# Nanobody design against a Draconibacterium PadR regulator

The target is a PadR family transcriptional regulator from Draconibacterium, or possibly one domain of it.

Target sequence: MAKPISKSLMGATSMLMILSILKQKDSYGYEISKILFKESDGRIDWQAGSLYPILKKMEKQGLIKSDWLIEDNSRARRYYTILDKGLEKMDELREDWQLLCTILNKLLVNAGAEPITKE

The binder is a nanobody (VHH) of 123 residues.

Starting sequence: QVQLVETGGGLVQAGGSLRLSCAASGSTSGIVAMGWFRQAPGKEREFVATIGSIGGSTYYADSVKGRFTISRDNGKNMVYLQMHSLKPEDTAIYYCAAARLLRGSPGDVDAYWGQGTQVTVSS

Modelled complex:
């Protein structure tokens, strides 16, 4: 069984992961959680109680929007769509993450440890 | 309770156009989506198009993409289906549908249906 990723690290990266999924395709909450579970080989297993508050916050910040659609089977689902502000935020978060990795690698090398990234 | 009333059906020649209207009344504040379904004689009811009541996002069945347009009138609880390039295969009773959010379950909606309007496309 793969070890889950720490809660604090998940909290710091959740927005970037969700924005990345939505840049590829409009999606609904359960589908987002399934994609994350598959892409992480089971290490990310978000439940509805964890995911929907994050989506609500992102929508309030204007990064994404949502709408309800009636599907082929007469079921309605809430779909999320990334907005221009969300694309900008995704780029900002990616750059911040890259800078953080550079800083951490330097600190690790100075301490005589192996860097995070390996070629 | 939500009541849905369709209008605008009729007889049209192949290649022609029609515009269907659906008026929602009653407890409409909880409606999150509206749409159109159709049922041809001897067939199952099939999805045609949907529009979100909050954001206005649309989705269409493949058989009608490019020919049909769903739209809504902000503030009047009206949804429309503009049909162009009609084919005999489009002959059916067209039903308006609405999804109204149920309290206590985030994925559950009540479905409401109109009585339908007949569209007949002659060859």
């Amino acid at each position: 069984m793969a070890k889950p990723i720490s809660k604090s690290l998940m909290g710091a990266t959740s927005m970037l992961m969700i924005l990345s999924i939505l840049k590829q395709k409009d999606s609904y909450g359960y589908e987002i959680s399934k994609i994350l579970f598959k892409e992480s080989d089971g290490r990310i297993d978000w439940q509805a109680g964890s995911l929907y508050p994050i989506l609500k916050k992102m929508e309030k910040q204007g990064l994404i929007k949502s709408d309800w659609l009636i599907e082929d089977n007469s079921r309605a689902r809430r779909y999320y769509t990334i907005l221009d502000k969300g694309l900008e935020k995704m780029d900002e978060l990616r750059e911040d993450w890259q800078l953080l990795c550079t800083i951490l690698n330097k600190l690790l090398v100075n301490a005589g440890a192996e860097p995070i990234t390996k070629e | 309770q939500v009541q849905l009333v369709e209008t605008g059906g009729g007889l049209v020649q192949a290649g022609g156009s029609l515009r269907l209207s659906c008026a929602a009344s009653g407890s409409t504040s909880g409606i999150v989506a509206m749409g159109w379904f159709r049922q041809a004689p001897g067939k199952e009811r099939e999805f045609v198009a949907t529009i979100g009541s909050i954001g206005g996002s649309t989705y269409y069945a493949d058989s009608v993409k490019g020919r049909f347009t769903i739209s809504r009138d902000n503030g009047k609880n009206m949804v429309y289906l503009q049909m162009h390039s009609l084919k005999p295969e489009d002959t059916a009773i067209y039903y308006c549908a609405a999804a109204r959010l149920l309290r206590g379950s985030p994925g559950d909606v009540d479905a409401y249906w109109g009585q339908g309007t007949q569209v007949t496309v002659s060859s």

The site considered here includes the target's strand from Lys65 to Glu71, loop residue Asp72, strand residues Ser74, Ala76 and Arg78, and helical residues Tyr52 and Glu59. Numbering is sequential along each chain and follows no antibody scheme.

All structures and all gains, losses and neutral effects below are computed, not measured. Each trial edits the best design so far, the incumbent, and is compared with it. The first incumbent is the starting design, which has no reliably predicted placement on the target.

## CDR1 and CDR3 around the target's strands

Trial 1 makes the CDR1 edit p.Ala33Phe and scores below the incumbent. The nanobody cannot be placed with confidence either before or after the aromatic ring is added, so there are no dependable contacts to explain the drop.

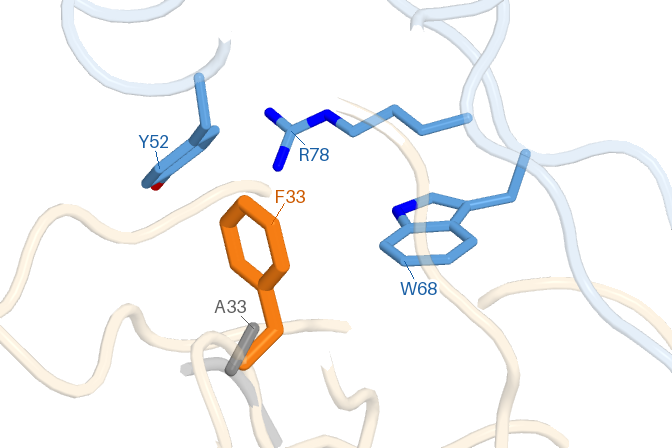
The p.Ala33Phe edit with target Tyr52, Trp68 and Arg78, the old binder laid onto the new pose; in close-ups the old side chain is gray, the new one orange and target residues blue. These views use one predicted model apiece and draw its polar contacts as dashes; the text follows the consensus of the predictions, so the two can differ.

Trial 2 introduces p.Ala111Ile in CDR3, and the modelled interface improves greatly. The nanobody now takes up a defined position, with Ile111 resting against target Ser74. The larger hydrophobic side chain may help settle CDR3 against the target, though this small contact hardly explains the whole gain. The variant becomes the incumbent.

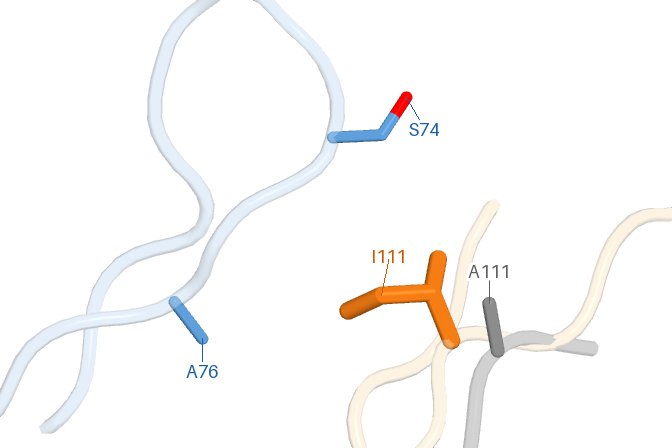
The p.Ala111Ile edit with target Ser74 and Ala76.

Trial 3 pairs p.Ala33Val in CDR1 with p.Thr50Met in CDR2 and scores far below the incumbent. There, binder Ala33 sits against target Trp68, Leu69 and Ile70, while Thr50 touches Leu69 and Ile70 and hydrogen-bonds to the Ile70 backbone. The variant has no reliable placement. Crowding or removal of the threonine hydroxyl could be responsible.

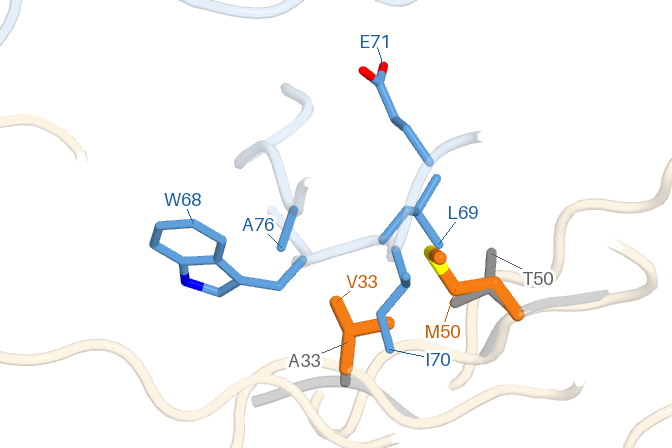
The p.Thr50Met and p.Ala33Val edits, laid onto the earlier design's pose, with target Trp68, Leu69, Ile70, Glu71 and Ala76.

Trial 4 combines p.Ala33Met and p.Thr50Phe, and is predicted to bind much more weakly. The nanobody docks differently: both new side chains meet target Trp68, and their predecessors' contacts with Leu69 and Ile70 disappear. This part of the binder seems to lie too close to the strand to accommodate bulk, although neither edit is tested alone.

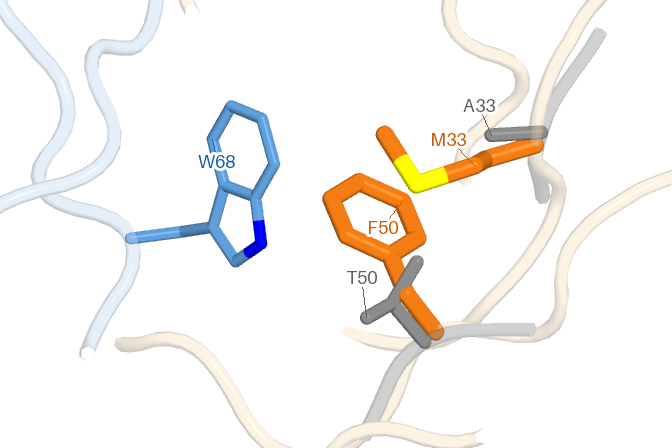
The p.Ala33Met and p.Thr50Phe edits with target Trp68, the old binder laid onto the new pose.

With trial 5, p.Ala97Met in CDR3, the modelled interface deteriorates. Ala97 only grazes target Ile70, whereas methionine leans on both Ile70 and Ser74. However, binder Ala33 loses Leu69 and binder Ala99 loses Ile70. The long side chain may make its own contacts at the price of displacing its neighbours.

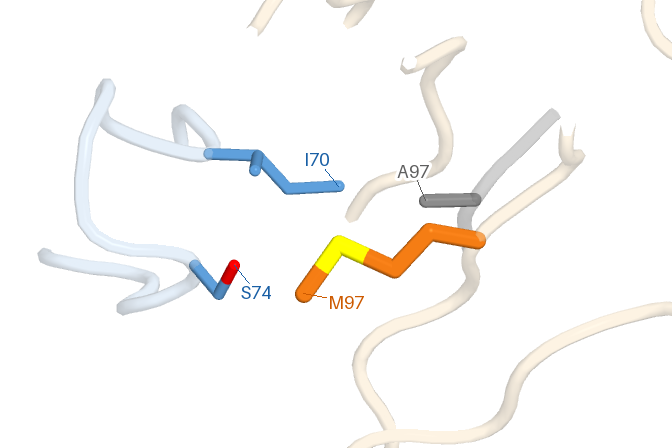
The p.Ala97Met edit with target Ile70 and Ser74.

Trial 6 joins p.Ser53Trp in CDR2 to the reversion p.Ile111Ala and scores far below the incumbent. Ser53 brushes target Asp67 and Ile111 meets Ser74 beforehand; afterwards the binder's position is uncertain. The starting design, also with Ala111, has the same problem, so the reversion may be enough to explain it. The effect of tryptophan remains unknown.

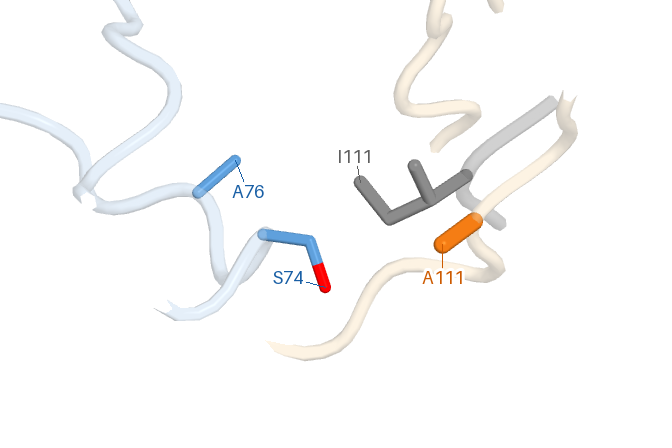
The p.Ile111Ala edit with target Ser74 and Ala76.

## CDR2 and CDR3 near the target's helices

Trial 7 makes p.Gly55Arg in CDR2 and p.Gly107Asp in CDR3, a pair predicted to strengthen binding. Arg55 retains glycine's backbone hydrogen bond to target Asp67. It also forms a salt bridge with Glu59, lies along Lys65 and hydrogen-bonds to the Ser66 backbone, uses well suited to a long side chain with a positive tip. Where Gly107 merely skims target Trp68, Asp107 touches and hydrogen-bonds to Tyr52.

Nearby, the binder's Ser53 backbone gains a hydrogen bond to Asp67 and Ile54 settles against Asp67 and Trp68, while Ala33 loses Leu69. Either edit could account for the gain, and both enter the incumbent.

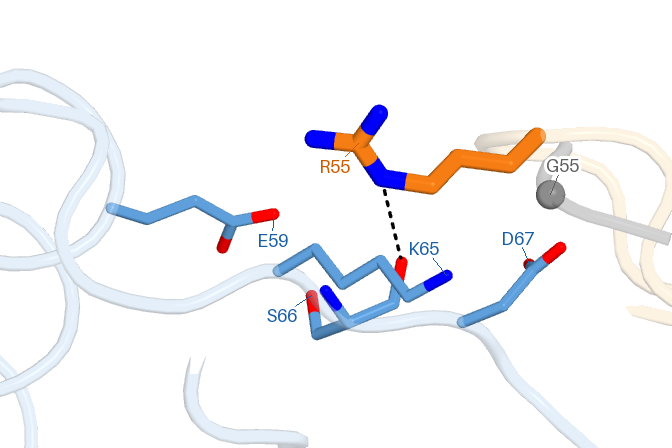
The p.Gly55Arg edit with target Glu59, Lys65, Ser66 and Asp67.

Trial 8, p.Arg55Phe, is predicted to weaken binding. Phenylalanine lies against target Lys65 and Ser66 and keeps the backbone bond to Asp67, but its ring can supply neither the Glu59 salt bridge nor the hydrogen bond to Ser66. Binder Ile54 also loses Arg78. This single edit suggests that arginine's charge and polarity contribute something that bulk cannot replace.

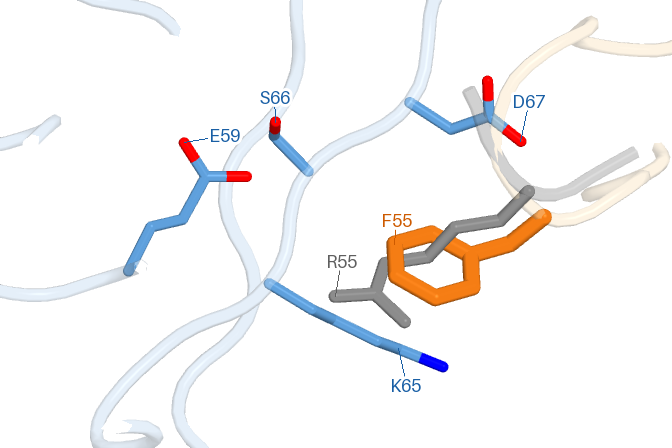
The p.Arg55Phe edit with target Glu59, Lys65, Ser66 and Asp67.

## CDR3 near target Trp68 and Ile70

Trial 9 tests p.Leu102Arg in CDR3 and scores about level with the incumbent. Neither side chain makes a lasting contact with the target, which probably explains why exchanging a hydrophobic residue for a charged one matters so little. Leu102 stays.

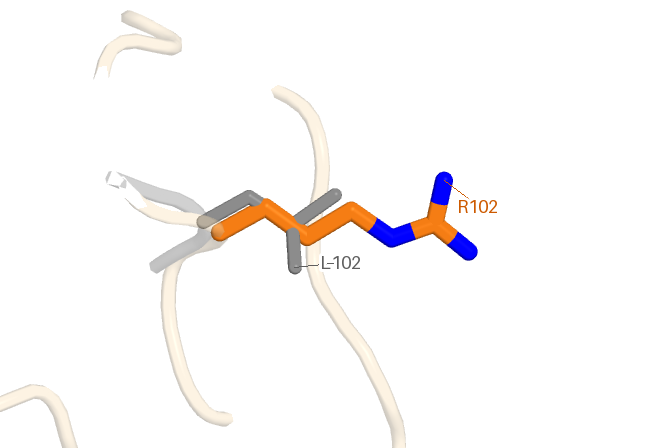
The p.Leu102Arg edit, with no target residue close enough to be drawn.

Trial 10 changes the adjacent residue with p.Leu101Phe, and the modelled interface deteriorates. Both side chains rest on target Trp68, so the ring brings no new partner, and binder Ile111 parts from Ser74. The larger, flatter group may shift CDR3, but the contacts do not establish the cause.

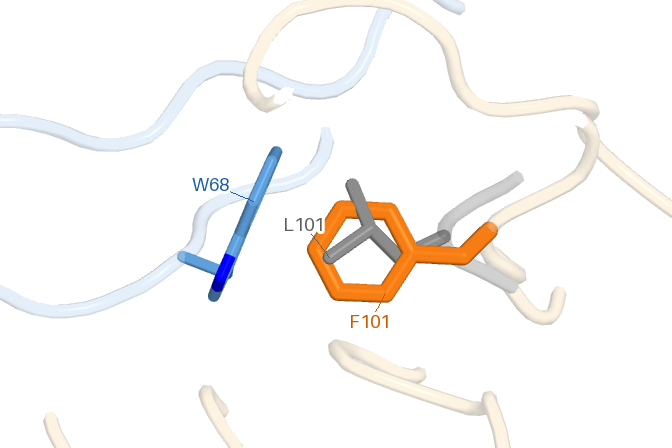
The p.Leu101Phe edit with target Trp68.

Trial 11 combines p.Gly56Asp in CDR2 with p.Ala97Ile in CDR3 and is predicted to bind more tightly. Asp56 makes the same backbone hydrogen bond to target Asp67 as glycine. Ile97 turns alanine's marginal contact into close packing with Ile70 and Ser74. Framework Phe37 of the binder also reaches Ser74, while Ile111 leaves it.

Unlike methionine in trial 5, isoleucine leaves binder Ala99 in contact with Ile70, so its compact, branched shape may fit better. Still, a contribution from Asp56 cannot be excluded. Both edits are carried forward.

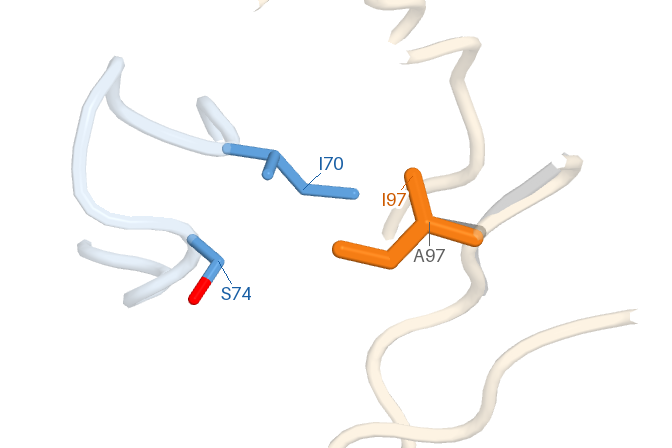
The p.Ala97Ile edit with target Ile70 and Ser74.

## The CDR2 face and target Tyr52

Trial 12 brings together p.Thr50Val and p.Asp107Leu, and scores below the incumbent. Valine is close to threonine in shape and stays against target Leu69 and Ile70, but has no hydroxyl for the Ile70 backbone. Leu107 contacts target Ala48 and Tyr52 without aspartate's hydrogen bond. Packing apparently fails to compensate for the lost polar contacts, though the cost cannot be divided between the edits.

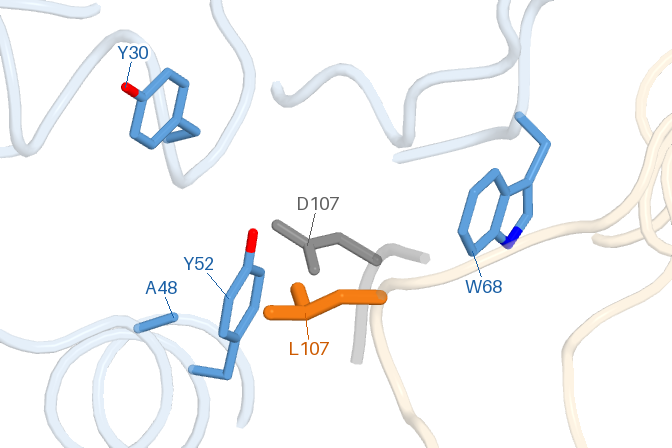
The p.Asp107Leu edit with target Tyr30, Ala48, Tyr52 and Trp68.

Trial 13, p.Gly52Ser in the binder's CDR2, is predicted to weaken binding. Glycine is only just within reach of target Asp67 and Trp68, and serine adds a hydrogen bond to Asp67. Binder Arg55 also gains contact with Asp67, and the Pro106 backbone bonds to target Arg78. Against this, Thr50 loses Leu69 and its bond to the Ile70 backbone, and Ser53 loses its backbone bond to Asp67. Even a small side chain here seems to disturb the fit of CDR2 along the strand.

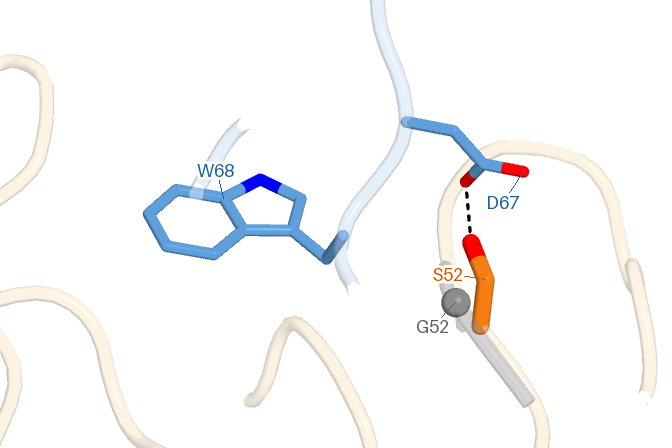
The p.Gly52Ser edit with target Asp67 and Trp68.

In trial 14, the CDR2 edit p.Tyr59Asn leaves the modelled interface essentially as good as before. Tyrosine rests on target Leu69, which the shorter asparagine scarcely reaches, and binder Arg55 loses its bond to the Ser66 backbone. Neither interaction appears essential. The incumbent keeps Tyr59.

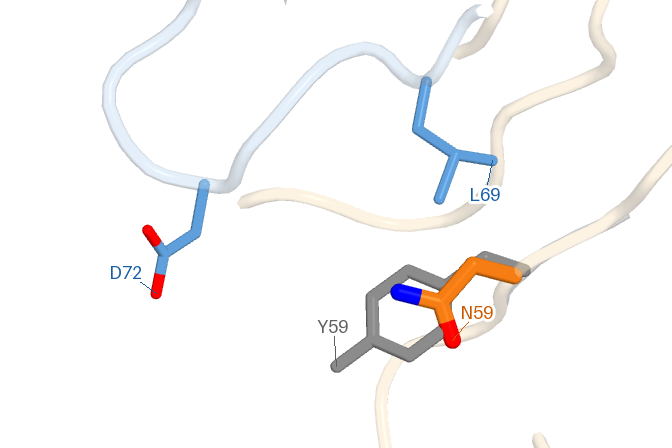
The p.Tyr59Asn edit with target Leu69 and Asp72.

Trial 15 pairs p.Ile54Ser in CDR2 with p.Pro106Asn in CDR3 and is predicted to bind more weakly. Ser54 preserves the backbone bond to target Asp67 but lacks isoleucine's packing with Asp67, Trp68 and Arg78. Binder Arg55 also loses its interactions with Glu59, Lys65 and Ser66. Asn106 touches target Tyr52 as proline does. The losses cluster in CDR2, hinting that Ile54 braces this loop, but removing a rigid proline may matter too.

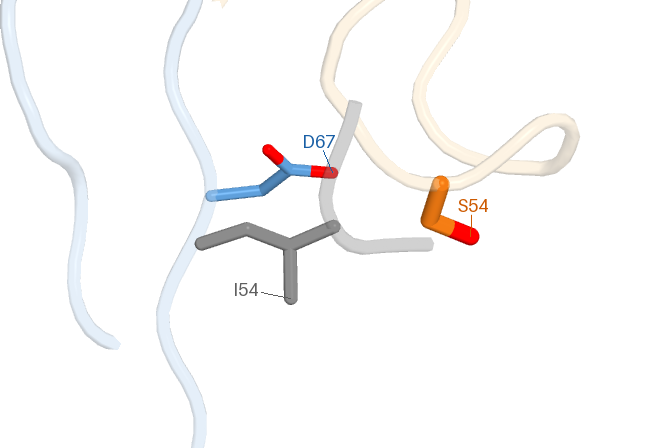
The p.Ile54Ser edit with target Asp67, the old binder laid onto the new pose.

With p.Ile97Phe and p.Asp107Tyr in trial 16, the modelled interface deteriorates sharply. Phe97 keeps target Ile70 but loses Ser74, and Tyr107 lies against Ala48 and Tyr52 without aspartate's hydrogen bond. The disruption spreads: binder Phe37 loses Asp72, Ala99 loses Ile70, and Thr50 no longer bonds to the Ile70 backbone. One or both rings may be too large for the existing fit.

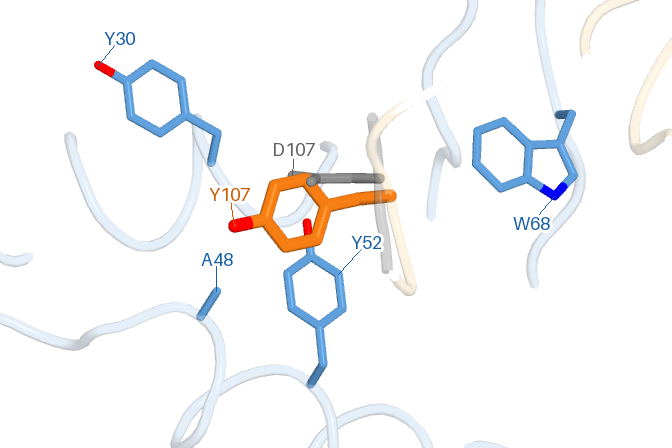
The p.Asp107Tyr edit with target Tyr30, Ala48, Tyr52 and Trp68.

Trial 17 makes p.Arg55Val and the CDR3 edit p.Val109Met, and scores below the incumbent. Val55 touches target Asp67 and keeps the backbone bond to it, but gives up Glu59, Lys65 and Ser66. Met109 adds target Ala76 to valine's contact with Trp68, while binder Pro106 and Asp107 both lose Tyr52. The result agrees with trial 8 on the value of arginine, although methionine may also unsettle CDR3.

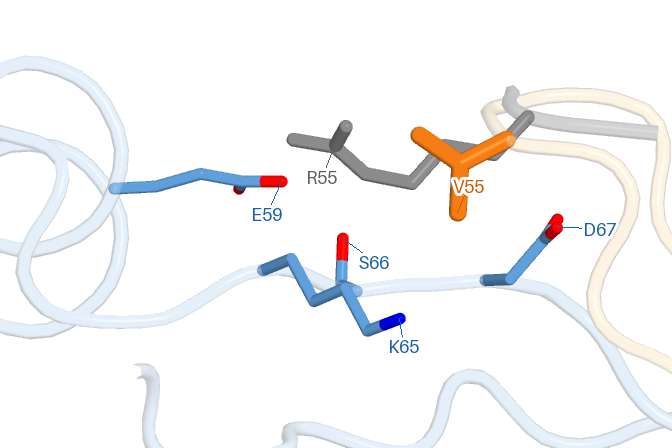
The p.Arg55Val edit with target Glu59, Lys65, Ser66 and Asp67.

## The whole interface

The best design is that of trial 11, carrying p.Gly55Arg, p.Gly56Asp, p.Ala97Ile, p.Gly107Asp and p.Ala111Ile. It scores far above the start, and its predicted interface is moderately confident.

Final sequence: QVQLVETGGGLVQAGGSLRLSCAASGSTSGIVAMGWFRQAPGKEREFVATIGSIRDSTYYADSVKGRFTISRDNGKNMVYLQMHSLKPEDTAIYYCIAARLLRGSPDDVDIYWGQGTQVTVSS

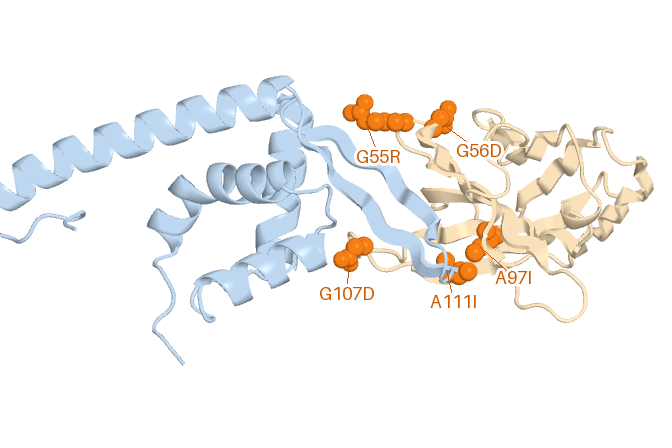
The whole final complex, with the target pale blue, the binder pale orange and side chains that differ from the start as orange spheres.

## What the target wants from a binder

The predictions favor a close fit along the target's strand from Asp67 to Ile70. Asp67 takes hydrogen bonds from the backbone of binder residues 53 to 57 and from the Ser57 side chain. Hydrophobic residues cover the rest: binder Val32, Ala33, Ile54, Leu101 and Val109 surround Trp68, while Ala33, Phe37, Ile97 and Ala99 meet Ile70. Framework Phe37, Phe47 and Trp113 extend the interface over target Asp72 and Ser74.

Small residues are favored at binder positions 33 and 52, and a compact hydrogen-bonding one at 50. Isoleucine suits position 97 and also 111, where it first yields a defined pose, despite having no steady target contact in the final design. At the margins, the predictions favor a long, positive side chain at 55 for target Glu59 and a short hydrogen-bond acceptor at 107 for target Tyr52. The evidence for positions 50, 54 and 107, and for isoleucine at 97, comes only from paired edits. Binder positions 59 and 102 each tolerate the substitution tried.

The predictions argue against bulky additions near the strand, and against replacing well-placed polar groups with hydrophobic ones. A new contact tends not to pay when it costs the binder its hold on the Ile70 backbone or its fit around Asp67.